User: An aspartate contacted by both chains of an antibody Fv marks this site on Defective in cullin neddylation protein 1 (DCN1) from Yarrowia lipolytica.

Target: MVRSDWRAQEIRRVMTFTGSKEKTARDALEKFDWNVEVAIDHILNTPQVDLSGASKVFDKYRNADSDEIDLDGTIQYITDLGLSLEEPTVLAVAMTAGSPSVGTFTRKPFVEGWAAIGGDTLPAQQKLCRSFAESMTSLNADFQKIYKFTYGFLLQEGQRVLPQETAVDYWRLLLTGKYEHLDKWLSFVTEKYKRNISRDAWNMLYEFMLFQAKDPSLESYDEDGAWPSVIDEYVEFLKE

Starting Fv: VH: QVQLQQSGPRLVRPSQTLSLTCAISGDSVSSNSAAWSWIRQSPSRGLEWLGRTYYRSKWYNDYAVSVKSRITVNPDTSRNQFTLQLNSVTPEDTALYYCARLGMITFGGVKFDYWGQGTLVTVSS VL: QSALTQPASVSGSPGQSITISCTGTSSDVGGYNYVSWYQQHPDKAPKVLLYEVSNRPSGVSSRFSGSKSGNTASLTISGLQAEDQADYHCSSYTSSSTLVFGGGTKLTVL

A model of the two together, with the target as the first chain:
């Protein structure tokens, strides 16, 4: 017959060996059927990320009733980061902190996202924002992640495609000074294409921009290739 | 193109509730890139922001301190509209009432880019 | 919250430039770059001219420009035209989670 204090003994053994708190030790033991060696091994091979710093930043801006950063909290937070609401760097913040939509943050994604990259204080987050801004100066792989993130971030509940007006606004925000032919793309979209923007069209524009940078005359453009029809139409528009 | 169409009574008696409706076309009242406001205008006070409603995973309301004990702004997603209720009105609440969209380009719009046509409400016995 | 201060009226002749001021505090105009300007013709709803101090929406003439220094924002109208005769309103975000307007300025074109 097993006395109840043998579990407390095993919890203390796990805590002693690993330096973990009681809850961490108990959860691991329960997960692994109270096998002490397996629980210890799991704890030691699972990184412990300290969330307390980023959580304190979140607390400064949250609406106390909802435990969310609402529109006013977002305005104050972005201002304190040293950013303008209209600069593209705010989209890197939204991606990092897992913002569900424009003008809001929720606790778990915010805290985990910032903690994962060392954003443990507001000054640390300010420094990281300067790095984000630097990475967004050219068409590179890091910027492409933010560009692709932006489409889903802007979709409203129930929308399958992004309204053209919204897409145009955010193409200007993201691509001004980065895509030489941006004005022609926007003219094509508003004057000829005249449709709302699919995720594929949004994502494939970035691939096309990279292709066009390497082949400005489009000599190797293959109309029968894997480009979506919107890009075929744009290439035809460019030849007019 | 976004359009805001207002409706509601033009005469309200003192101590009663002023109720106005703003119907939205070309956008959604639950848009995650907008907020929906009521603003009034009188000769003595100029433009005065009263309050707003907006949706970001849930509904939020913000109200001007001057009216927050008396005001409610409610969305109606099934009709794509939002309403103003202002309780216990006095003659000082006589004004031209507008609904307006607070448009957002990135994280926070601070411009009213679309306005209703206005409804002149008189509070008088 | 706090009222923003605008001159009650300004006037100018066609072709001139005029400037309308909007003075607040460090809690609104001075503390944030979220100042907007609205033009309102008689019996019409206001129309946004500028946002975030100096940005023009599509369709707004480049004759309208904006700036800010300290707690005062300014709207400048260059090459004044008869159709510019209207009321002009500034607004600002304020740290107390509200939006405030100035008292409005009547522009008369002589």
């Amino acid at each position: 017959m097993v006395r109840s204090d043998w579990r407390a003994q095993e919890i203390r053994r796990v805590m002693t060996f690993t330096g973990s708190k009681e809850k961490t030790a108990r959860d691991a033991l329960e997960k692994f059927d109270w096998n002490v060696e397996v629980a210890i091994d799991h704890i030691l091979n699972t990184p412990q990320v300290d969330l307390s710093g980023a959580s304190k930043v979140f607390d400064k801006y949250r609406n106390a009733d909802s435990d969310e950063i609402d529109l006013d909290g977002t305005i104050q937070y972005i201002t304190d980061l040293g950013l303008s609401l209209e600069e593209p760097t705010v989209l890197a913040v939204a991606m990092t902190a897992g913002s569900p939509s424009v003008g809001t943050f929720t606790r778990k994604p915010f805290v985990e996202g910032w903690a994962a990259i060392g954003g443990d204080t507001l000054p640390a987050q300010q420094k990281l924002c300067r790095s984000f801004a630097e990475s967004m100066t050219s068409l590179n792989a890091d910027f492409q992640k933010i560009y692709k993130f932006t489409y889903g971030f802007l979709l409203q509940e129930g929308q399958r495609v992004l309204p053209q007006e919204t897409a145009v606004d955010y193409w200007r925000l993201l691509l001004t000074g980065k895509y030489e032919h941006l004005d022609k793309w926007l003219s094509f979209v508003t004057e000829k294409y005249k449709r709302n923007i699919s995720r594929d069209a949004w994502n494939m524009l970035y691939e096309f921009m990279l292709f066009q940078a390497k082949d400005p005359s489009l000599e190797s453009y293959d109309e029968d290739g894997a480009w979506p029809s919107v890009i075929d139409e744009y290439v035809e528009f460019l030849k007019e | 193109q976004v359009q805001l169409q207002q409706s509601g009574p033009r005469l309200v008696r003192p101590s009663q509730t002023l109720s106005l409706t703003c119907a939205i076309s070309g956008d959604s009242v639950s848009s995650n890139s907008a907020a929906w406001s009521w603003i009034r205008q009188s000769p003595s006070r100029g433009l005065e922001w009263l309050g707003r409603t907006y949706y970001r995973s849930k509904w939020y309301n913000d109200y001007a301190v001057s009216v927050k004990s008396r005001i409610t702004v409610n969305p109606d997603t099934s009709r794509n509209q939002f309403t103003l209720q202002l309780n216990s009105v006095t003659p000082e609440d006589t004004a031209l009432y507008y609904c307006a969209r607070l448009g957002m380009i990135t994280f926070g719009g601070v411009k009213f880019d679309y306005w209703g046509q206005g409804t002149l409400v008189t509070v008088s016995s | 919250q706090s009222a923003l201060t605008q001159p009650a009226s300004v006037s100018g002749s066609p072709g001139q430039s005029i400037t309308i001021s909007c003075t607040g505090t460090s809690s609104d105009v001075g503390g944030y770059n979220y100042v907007s300007w609205y033009q309102q013709h008689p019996d019409k709803a206001p129309k946004v001219l500028l946002y975030e101090v100096s940005n023009r929406p599509s369709g707004v003439s480049s004759r309208f420009s904006g700036s800010k220094s300290g707690n005062t924002a300014s709207l400048t109208i260059s090459g004044l035209q008869a159709e510019d005769q209207a009321d002009y309103h500034c607004s600002s975000y304020t740290s107390s989670s509200t939006l405030v307007f100035g008292g409005g300025t009547k522009l008369t074109v002589l």

How do they fit together?

Expert: All structures and outcomes here come from computation, not measurement. Numbering is sequential along each chain; HC and LC mark the antibody's heavy and light chains, and unmarked residues are the target's.

That aspartate, Asp72, forms a salt bridge with HC Arg52 and a hydrogen bond with LC Tyr93. Nearby, CDR-H3 places HC Phe107 in a largely hydrophobic pocket.

User: What does HC D27S + LC Y32N + LC E52M do in the first round?

Expert: HC Asp27 grazes Gln156, LC Tyr32 rests on Thr79, and LC Glu52 hydrogen-bonds to Ser84 beside the like-charged Glu86. Predicted affinity is lower, so the start remains the incumbent. The pose shifts: HC Ser27 has no lasting contact, while LC Asn32 only brushes Glu86 and LC Met52 Leu173. Lost light-chain contacts may outweigh any relief from repulsion.

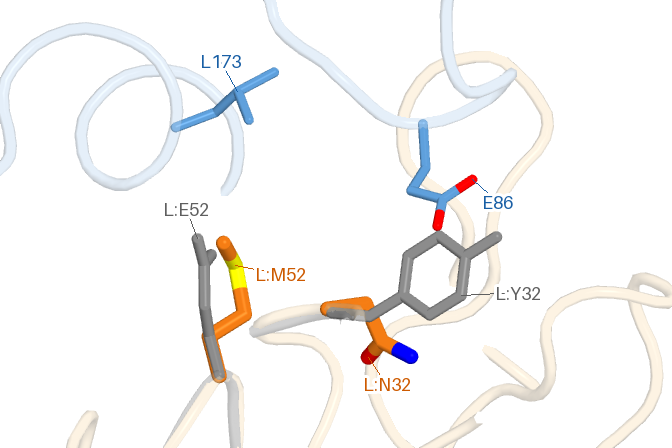
LC E52M + LC Y32N near Glu86 and Leu173, with old side chains gray, new ones orange and target residues blue. The close-ups each come from a single predicted structure, whose polar contacts are dashed; some don't hold up in repeat predictions, and the text doesn't count them.

User: And HC I105F + HC F107Y, in CDR-H3?

Expert: HC Ile105 hydrogen-bonds to Tyr170 through its backbone, and HC Phe107 contacts Thr74, Val90, Ala94, Phe105 and Phe153. The pair scores about level with the incumbent and is dropped. The backbone bond survives, but HC Tyr107 lies against Leu85 and Val90, perhaps because its hydroxyl suits the pocket poorly. The contacts don't explain why this costs nothing overall.

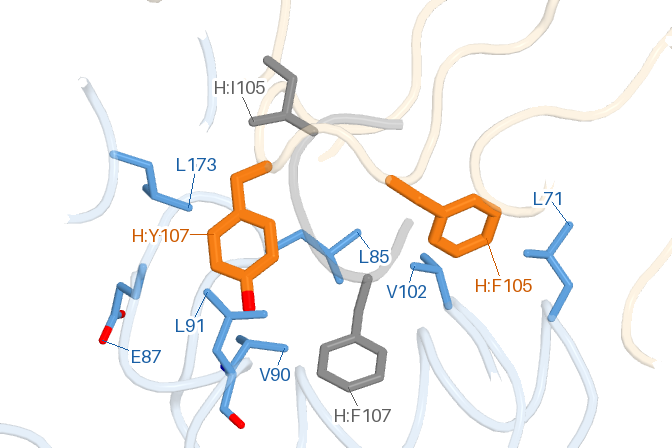
HC I105F + HC F107Y with Leu85, Val90 and Leu173.

User: What about HC S28N + HC T106L + LC S97R?

Expert: HC Ser28 grazes Gln156, LC Ser97 touches Asp72, and HC Thr106 meets Leu173 and hydrogen-bonds to Tyr170 and the Leu85 backbone. This variant is predicted to bind worse. HC Leu106 contacts Val90, Leu91 and Tyr170, and LC Arg97 pairs with Asp70 and Asp72, but CDR-H3 loses hydrogen bonds, which may matter more.

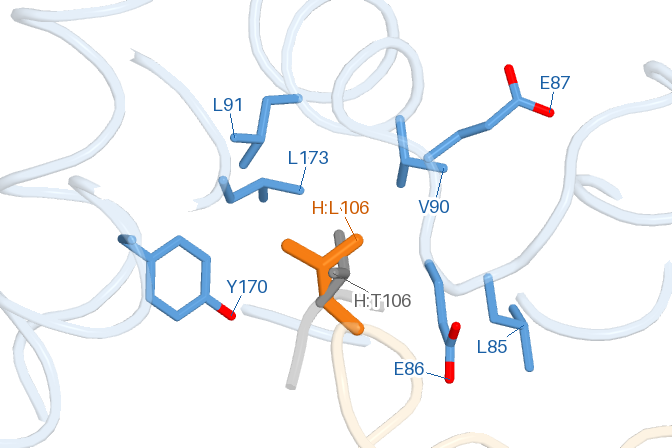
HC T106L among Leu85, Val90, Leu91 and Tyr170.

User: How does HC V110Y + HC K111Y + LC L99Y fare?

Expert: None of these CDR3 residues touches the target consistently. Predicted affinity is higher, and this becomes the incumbent. HC Tyr110 covers Leu71, Ile75 and Leu85, while the other new tyrosines make no lasting contact. Burying that hydrophobic patch plausibly helps, though no mutation is isolated.

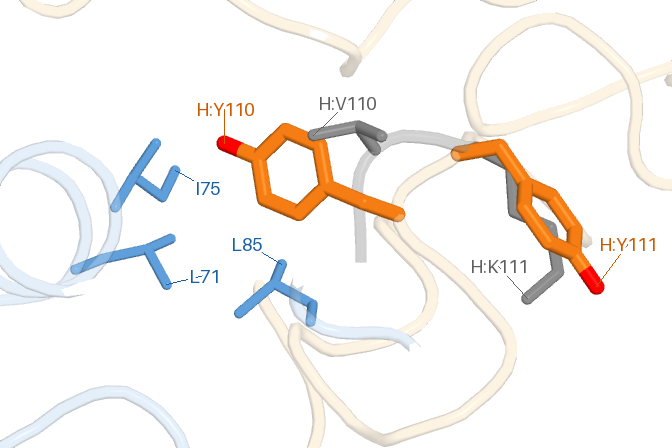
HC V110Y + HC K111Y with Leu71, Ile75 and Leu85.

User: What follows from HC Y110I + LC N55K?

Expert: HC Tyr110 covers that patch, and LC Asn55 in CDR-L2 hydrogen-bonds to Glu86. Predicted binding is essentially unchanged, so the incumbent stays. HC Ile110 keeps Ile75 and Leu85, and LC Lys55 forms a salt bridge with Glu86. Losing the HC Arg52 bridge to Asp72 may offset that gain.

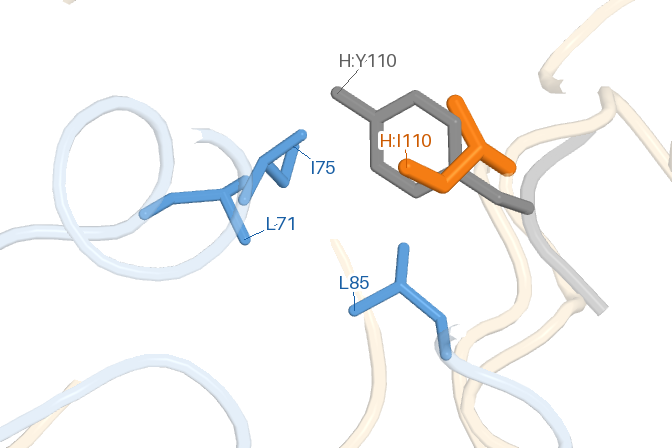
HC Y110I beside Leu71, Ile75 and Leu85.

User: And HC M104L + HC Y110I?

Expert: HC Met104 lies against Leu71 and Val102, with HC Tyr110 still on its patch. The result again scores about even and is not kept. HC Leu104 retains only Val102 and HC Ile110 only Leu85, but HC Thr106 regains its bond to Leu85, possibly compensating.

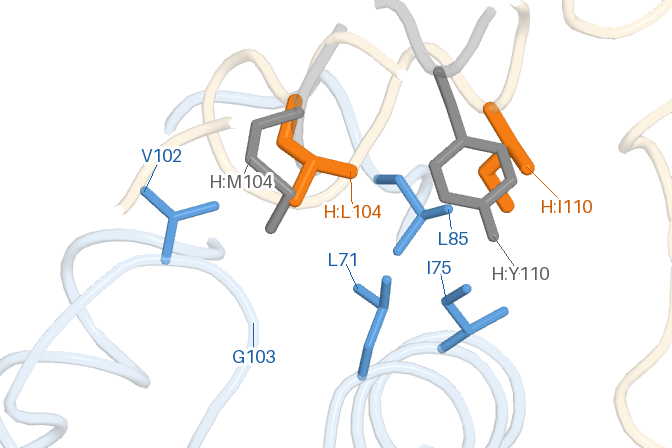
HC M104L + HC Y110I with Leu71, Leu85 and Val102.

User: What about HC I105R + HC Y110I?

Expert: HC Ile105 now has no stable contact, while HC Tyr110 touches Leu71, Ile75 and Leu85. By the model, this design is more likely to bind, and it takes over. HC Ile110 holds Ile75 and Leu85, and HC Arg105 skims a surface including Asp169, Tyr170 and Leu173. A positive charge may suit this acidic neighborhood, but such faint contacts settle little.

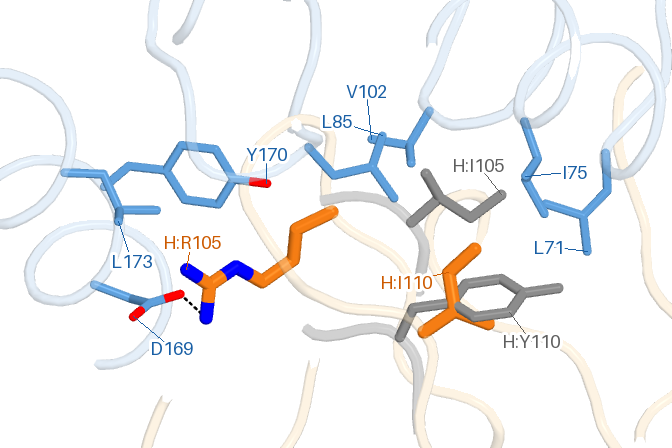
HC I105R + HC Y110I with Ile75, Leu85, Asp169 and Tyr170.

User: What does HC L102V + HC R105I do?

Expert: HC Leu102 grazes Leu71, and HC Arg105 has only those faint contacts. The variant scores below the incumbent. HC Val102 loses touch, HC Ile105 settles on Leu85 and Glu86, and HC Asn32 loses its bonds to Gln156. An indirect disturbance of CDR-H1 may be responsible.

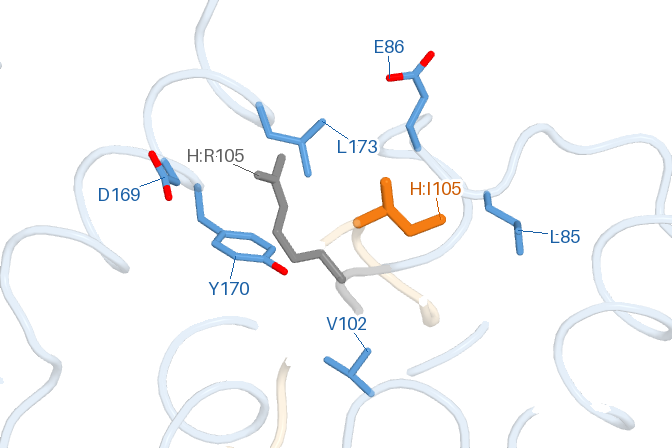
HC R105I near Leu85, Glu86 and Asp169.

User: And HC R105I + HC I110V + HC Y111P?

Expert: HC Arg105 skims the target, HC Ile110 rests on Ile75 and Leu85, and HC Tyr111 has no steady partner. Predicted affinity is far lower. The antibody cannot be placed reliably, so no new contacts can be read. Proline might distort CDR-H3 by restricting its backbone.

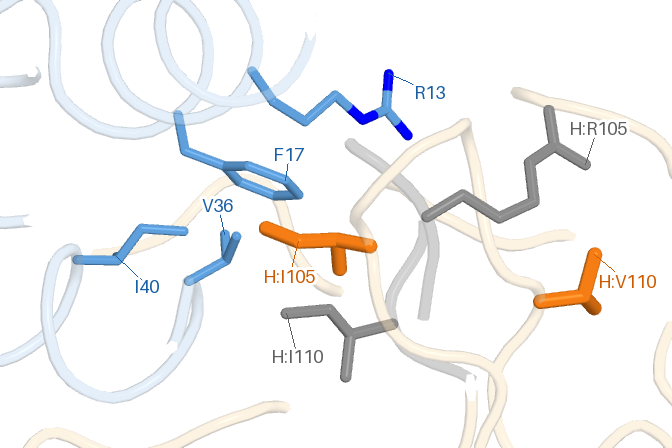
HC R105I + HC I110V with Arg13, Phe17, Val36 and Ile40.

User: How about HC T106I alone?

Expert: HC Thr106 currently touches Val90 and Leu91. The round is roughly a tie, so threonine stays. Isoleucine also reaches Glu86, Tyr170 and Leu173, but light-chain hydrogen bonds to Asp72 disappear, perhaps cancelling the extra packing.

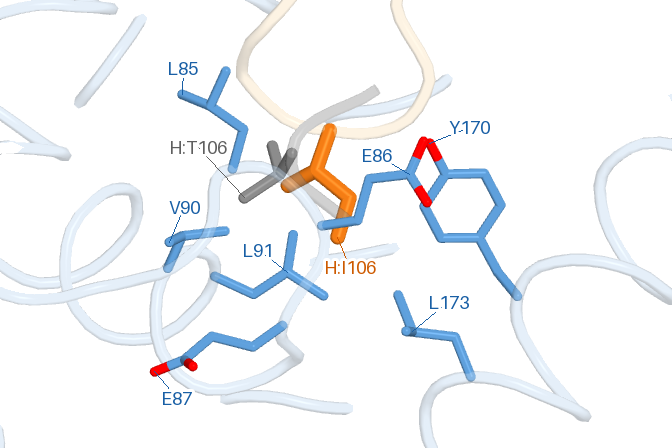
HC T106I among Val90, Leu91, Tyr170 and Leu173.

User: What happens with HC M104W + HC R105I?

Expert: HC Met104 sits on Leu71, and HC Arg105 remains loosely engaged. The model makes this one less likely to bind. HC Trp104 spreads over Leu71, Ile75, Val102 and Gly103, and the HC Ile105 backbone bonds to Tyr170. HC Thr106 loses Leu91, so the bulky ring may displace the loop, though either mutation could be responsible.

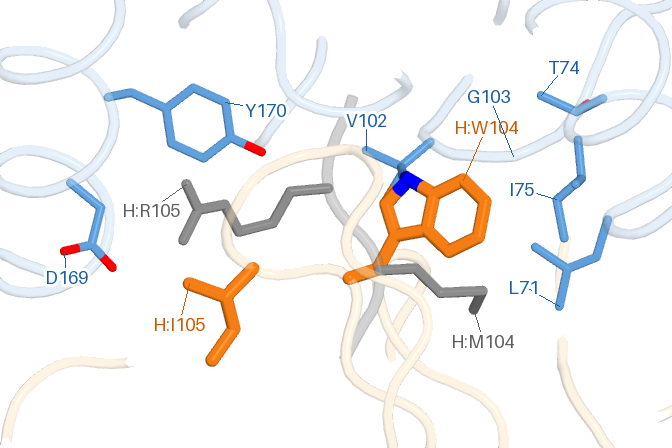
HC M104W + HC R105I with Leu71, Val102 and Tyr170.

User: And HC F107M + LC Y34W?

Expert: HC Phe107 by now only brushes Leu85 and Val90. LC Tyr34, in CDR-L1, contacts Ile75 and Leu85 and hydrogen-bonds to Thr79. The pair is predicted to bind better and is carried forward.

HC Met107 nestles among Thr74, Val90, Ser99, Gly103, Phe105 and Phe153, bonding backbone to backbone with Gly103. LC Trp34 keeps Ile75 and Thr79, and HC Arg105 now forms salt bridges with Glu86 and Asp169. Flexible methionine may enter the pocket more easily than a rigid ring, but the credit belongs to the pair.

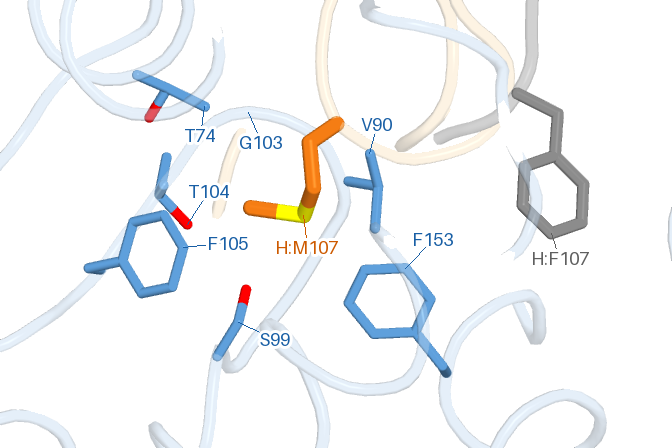
HC F107M among Thr74, Val90, Gly103, Phe105 and Phe153.

User: What about HC M104L + HC R105I + LC G31R?

Expert: HC Met104 touches Leu71 and Val102, HC Arg105 holds its salt bridges, and LC Gly31 has no lasting contact. Predicted affinity is lower. HC Leu104 keeps the same partners and LC Arg31 pairs with Asp80, but HC Ile105 cannot form salt bridges, and hydrogen bonds to Gln156 and Leu85 are lost elsewhere. These losses may add up.

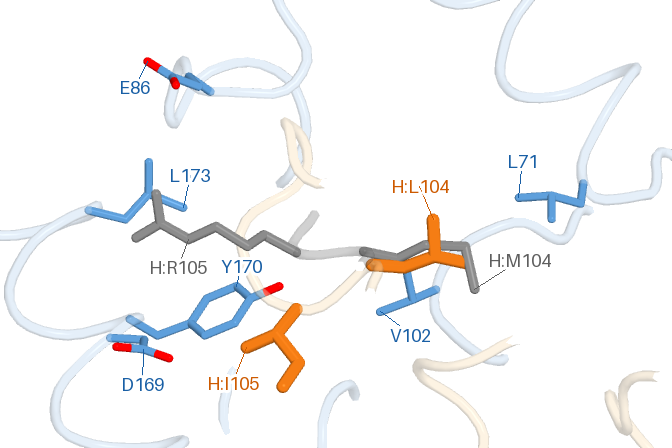
HC M104L + HC R105I with Leu71, Glu86, Val102 and Asp169.

User: What does HC R105I do by itself?

Expert: Besides bridging Glu86 and Asp169, HC Arg105 lies against Tyr170 and Leu173. The mutant scores about the same, and arginine stays. HC Ile105 touches only Glu86, while HC Thr106 picks up Tyr170 and Leu173. The salt bridges thus seem dispensable here, suggesting that the previous round's decline involves its other mutations.

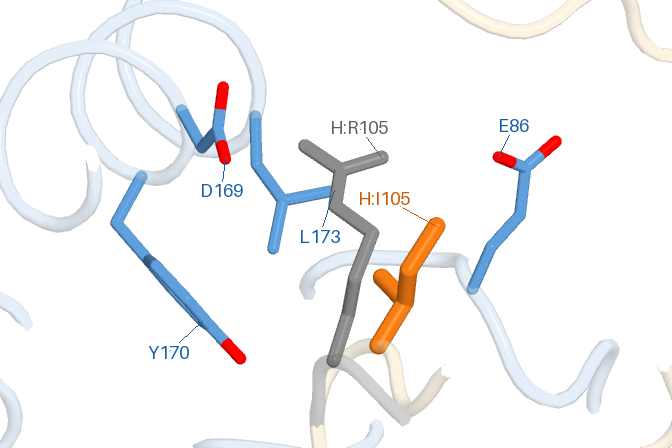
HC R105I beside Glu86, Asp169, Tyr170 and Leu173.

User: And HC R105P + HC M107F + LC W34Y?

Expert: HC Arg105 has those same partners, HC Met107 fills the pocket, and LC Trp34 covers Ile75 and Thr79. This combination scores below the incumbent. HC Pro105 keeps the backbone bond to Tyr170, and LC Tyr34 still bonds to Thr79. HC Phe107 occupies the pocket without the Gly103 bond, and HC Thr106 loses Leu85, Val90 and Leu91, suggesting a less well seated loop.

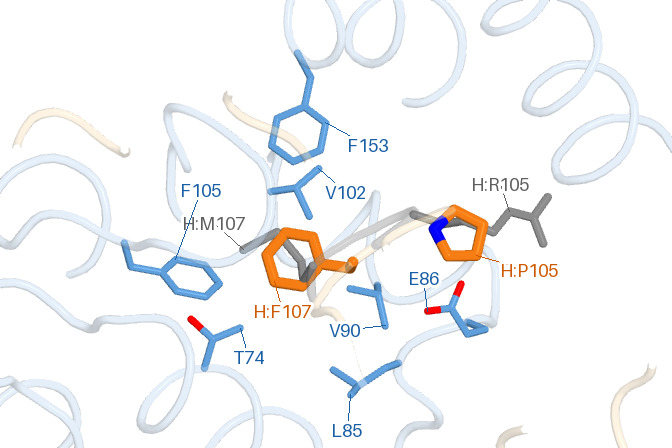
HC R105P + HC M107F with Thr74, Glu86, Val90 and Phe153.

User: Which design is best overall?

Expert: The incumbent, carrying HC I105R + HC F107M + HC V110I + HC K111Y + LC Y34W + LC L99Y, is predicted to bind far better than the start, with a confidently modelled interface.

Its sequence: VH: QVQLQQSGPRLVRPSQTLSLTCAISGDSVSSNSAAWSWIRQSPSRGLEWLGRTYYRSKWYNDYAVSVKSRITVNPDTSRNQFTLQLNSVTPEDTALYYCARLGMRTMGGIYFDYWGQGTLVTVSS VL: QSALTQPASVSGSPGQSITISCTGTSSDVGGYNWVSWYQQHPDKAPKVLLYEVSNRPSGVSSRFSGSKSGNTASLTISGLQAEDQADYHCSSYTSSSTYVFGGGTKLTVL

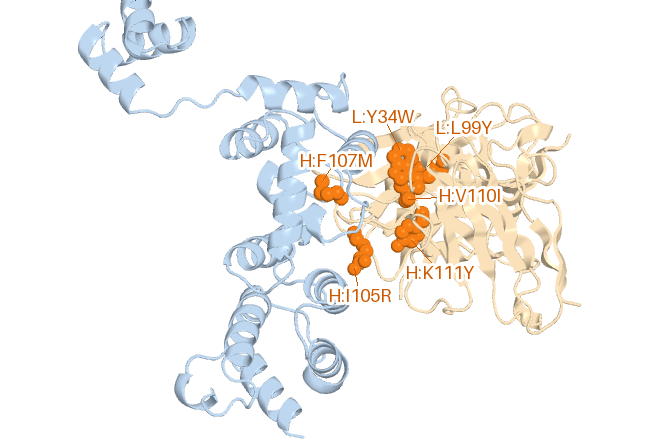
The final complex, with target pale blue, binder pale orange and mutated side chains as orange spheres.

User: What does this target want from a binder?

Expert: The predictions favor a hydrophobic CDR-H3 core: methionine at HC 107 in the pocket by Phe105 and Phe153, together with LC Trp34 on Ile75 and Thr79; isoleucine or tyrosine at HC 110 over Ile75 and Leu85; and HC Met104 against Leu71. HC 105 accepts arginine or isoleucine, and HC 106 threonine or isoleucine. Around that core, the favored design keeps polar contacts to Asp72 and Gln156.

The predictions disfavor combinations containing proline at HC 111, tryptophan at HC 104, valine at HC 102 or leucine at HC 106, or replacing both LC Tyr32 and LC Glu52, although none of these is tested alone. Variants adding salt bridges from the light chain show no predicted gain.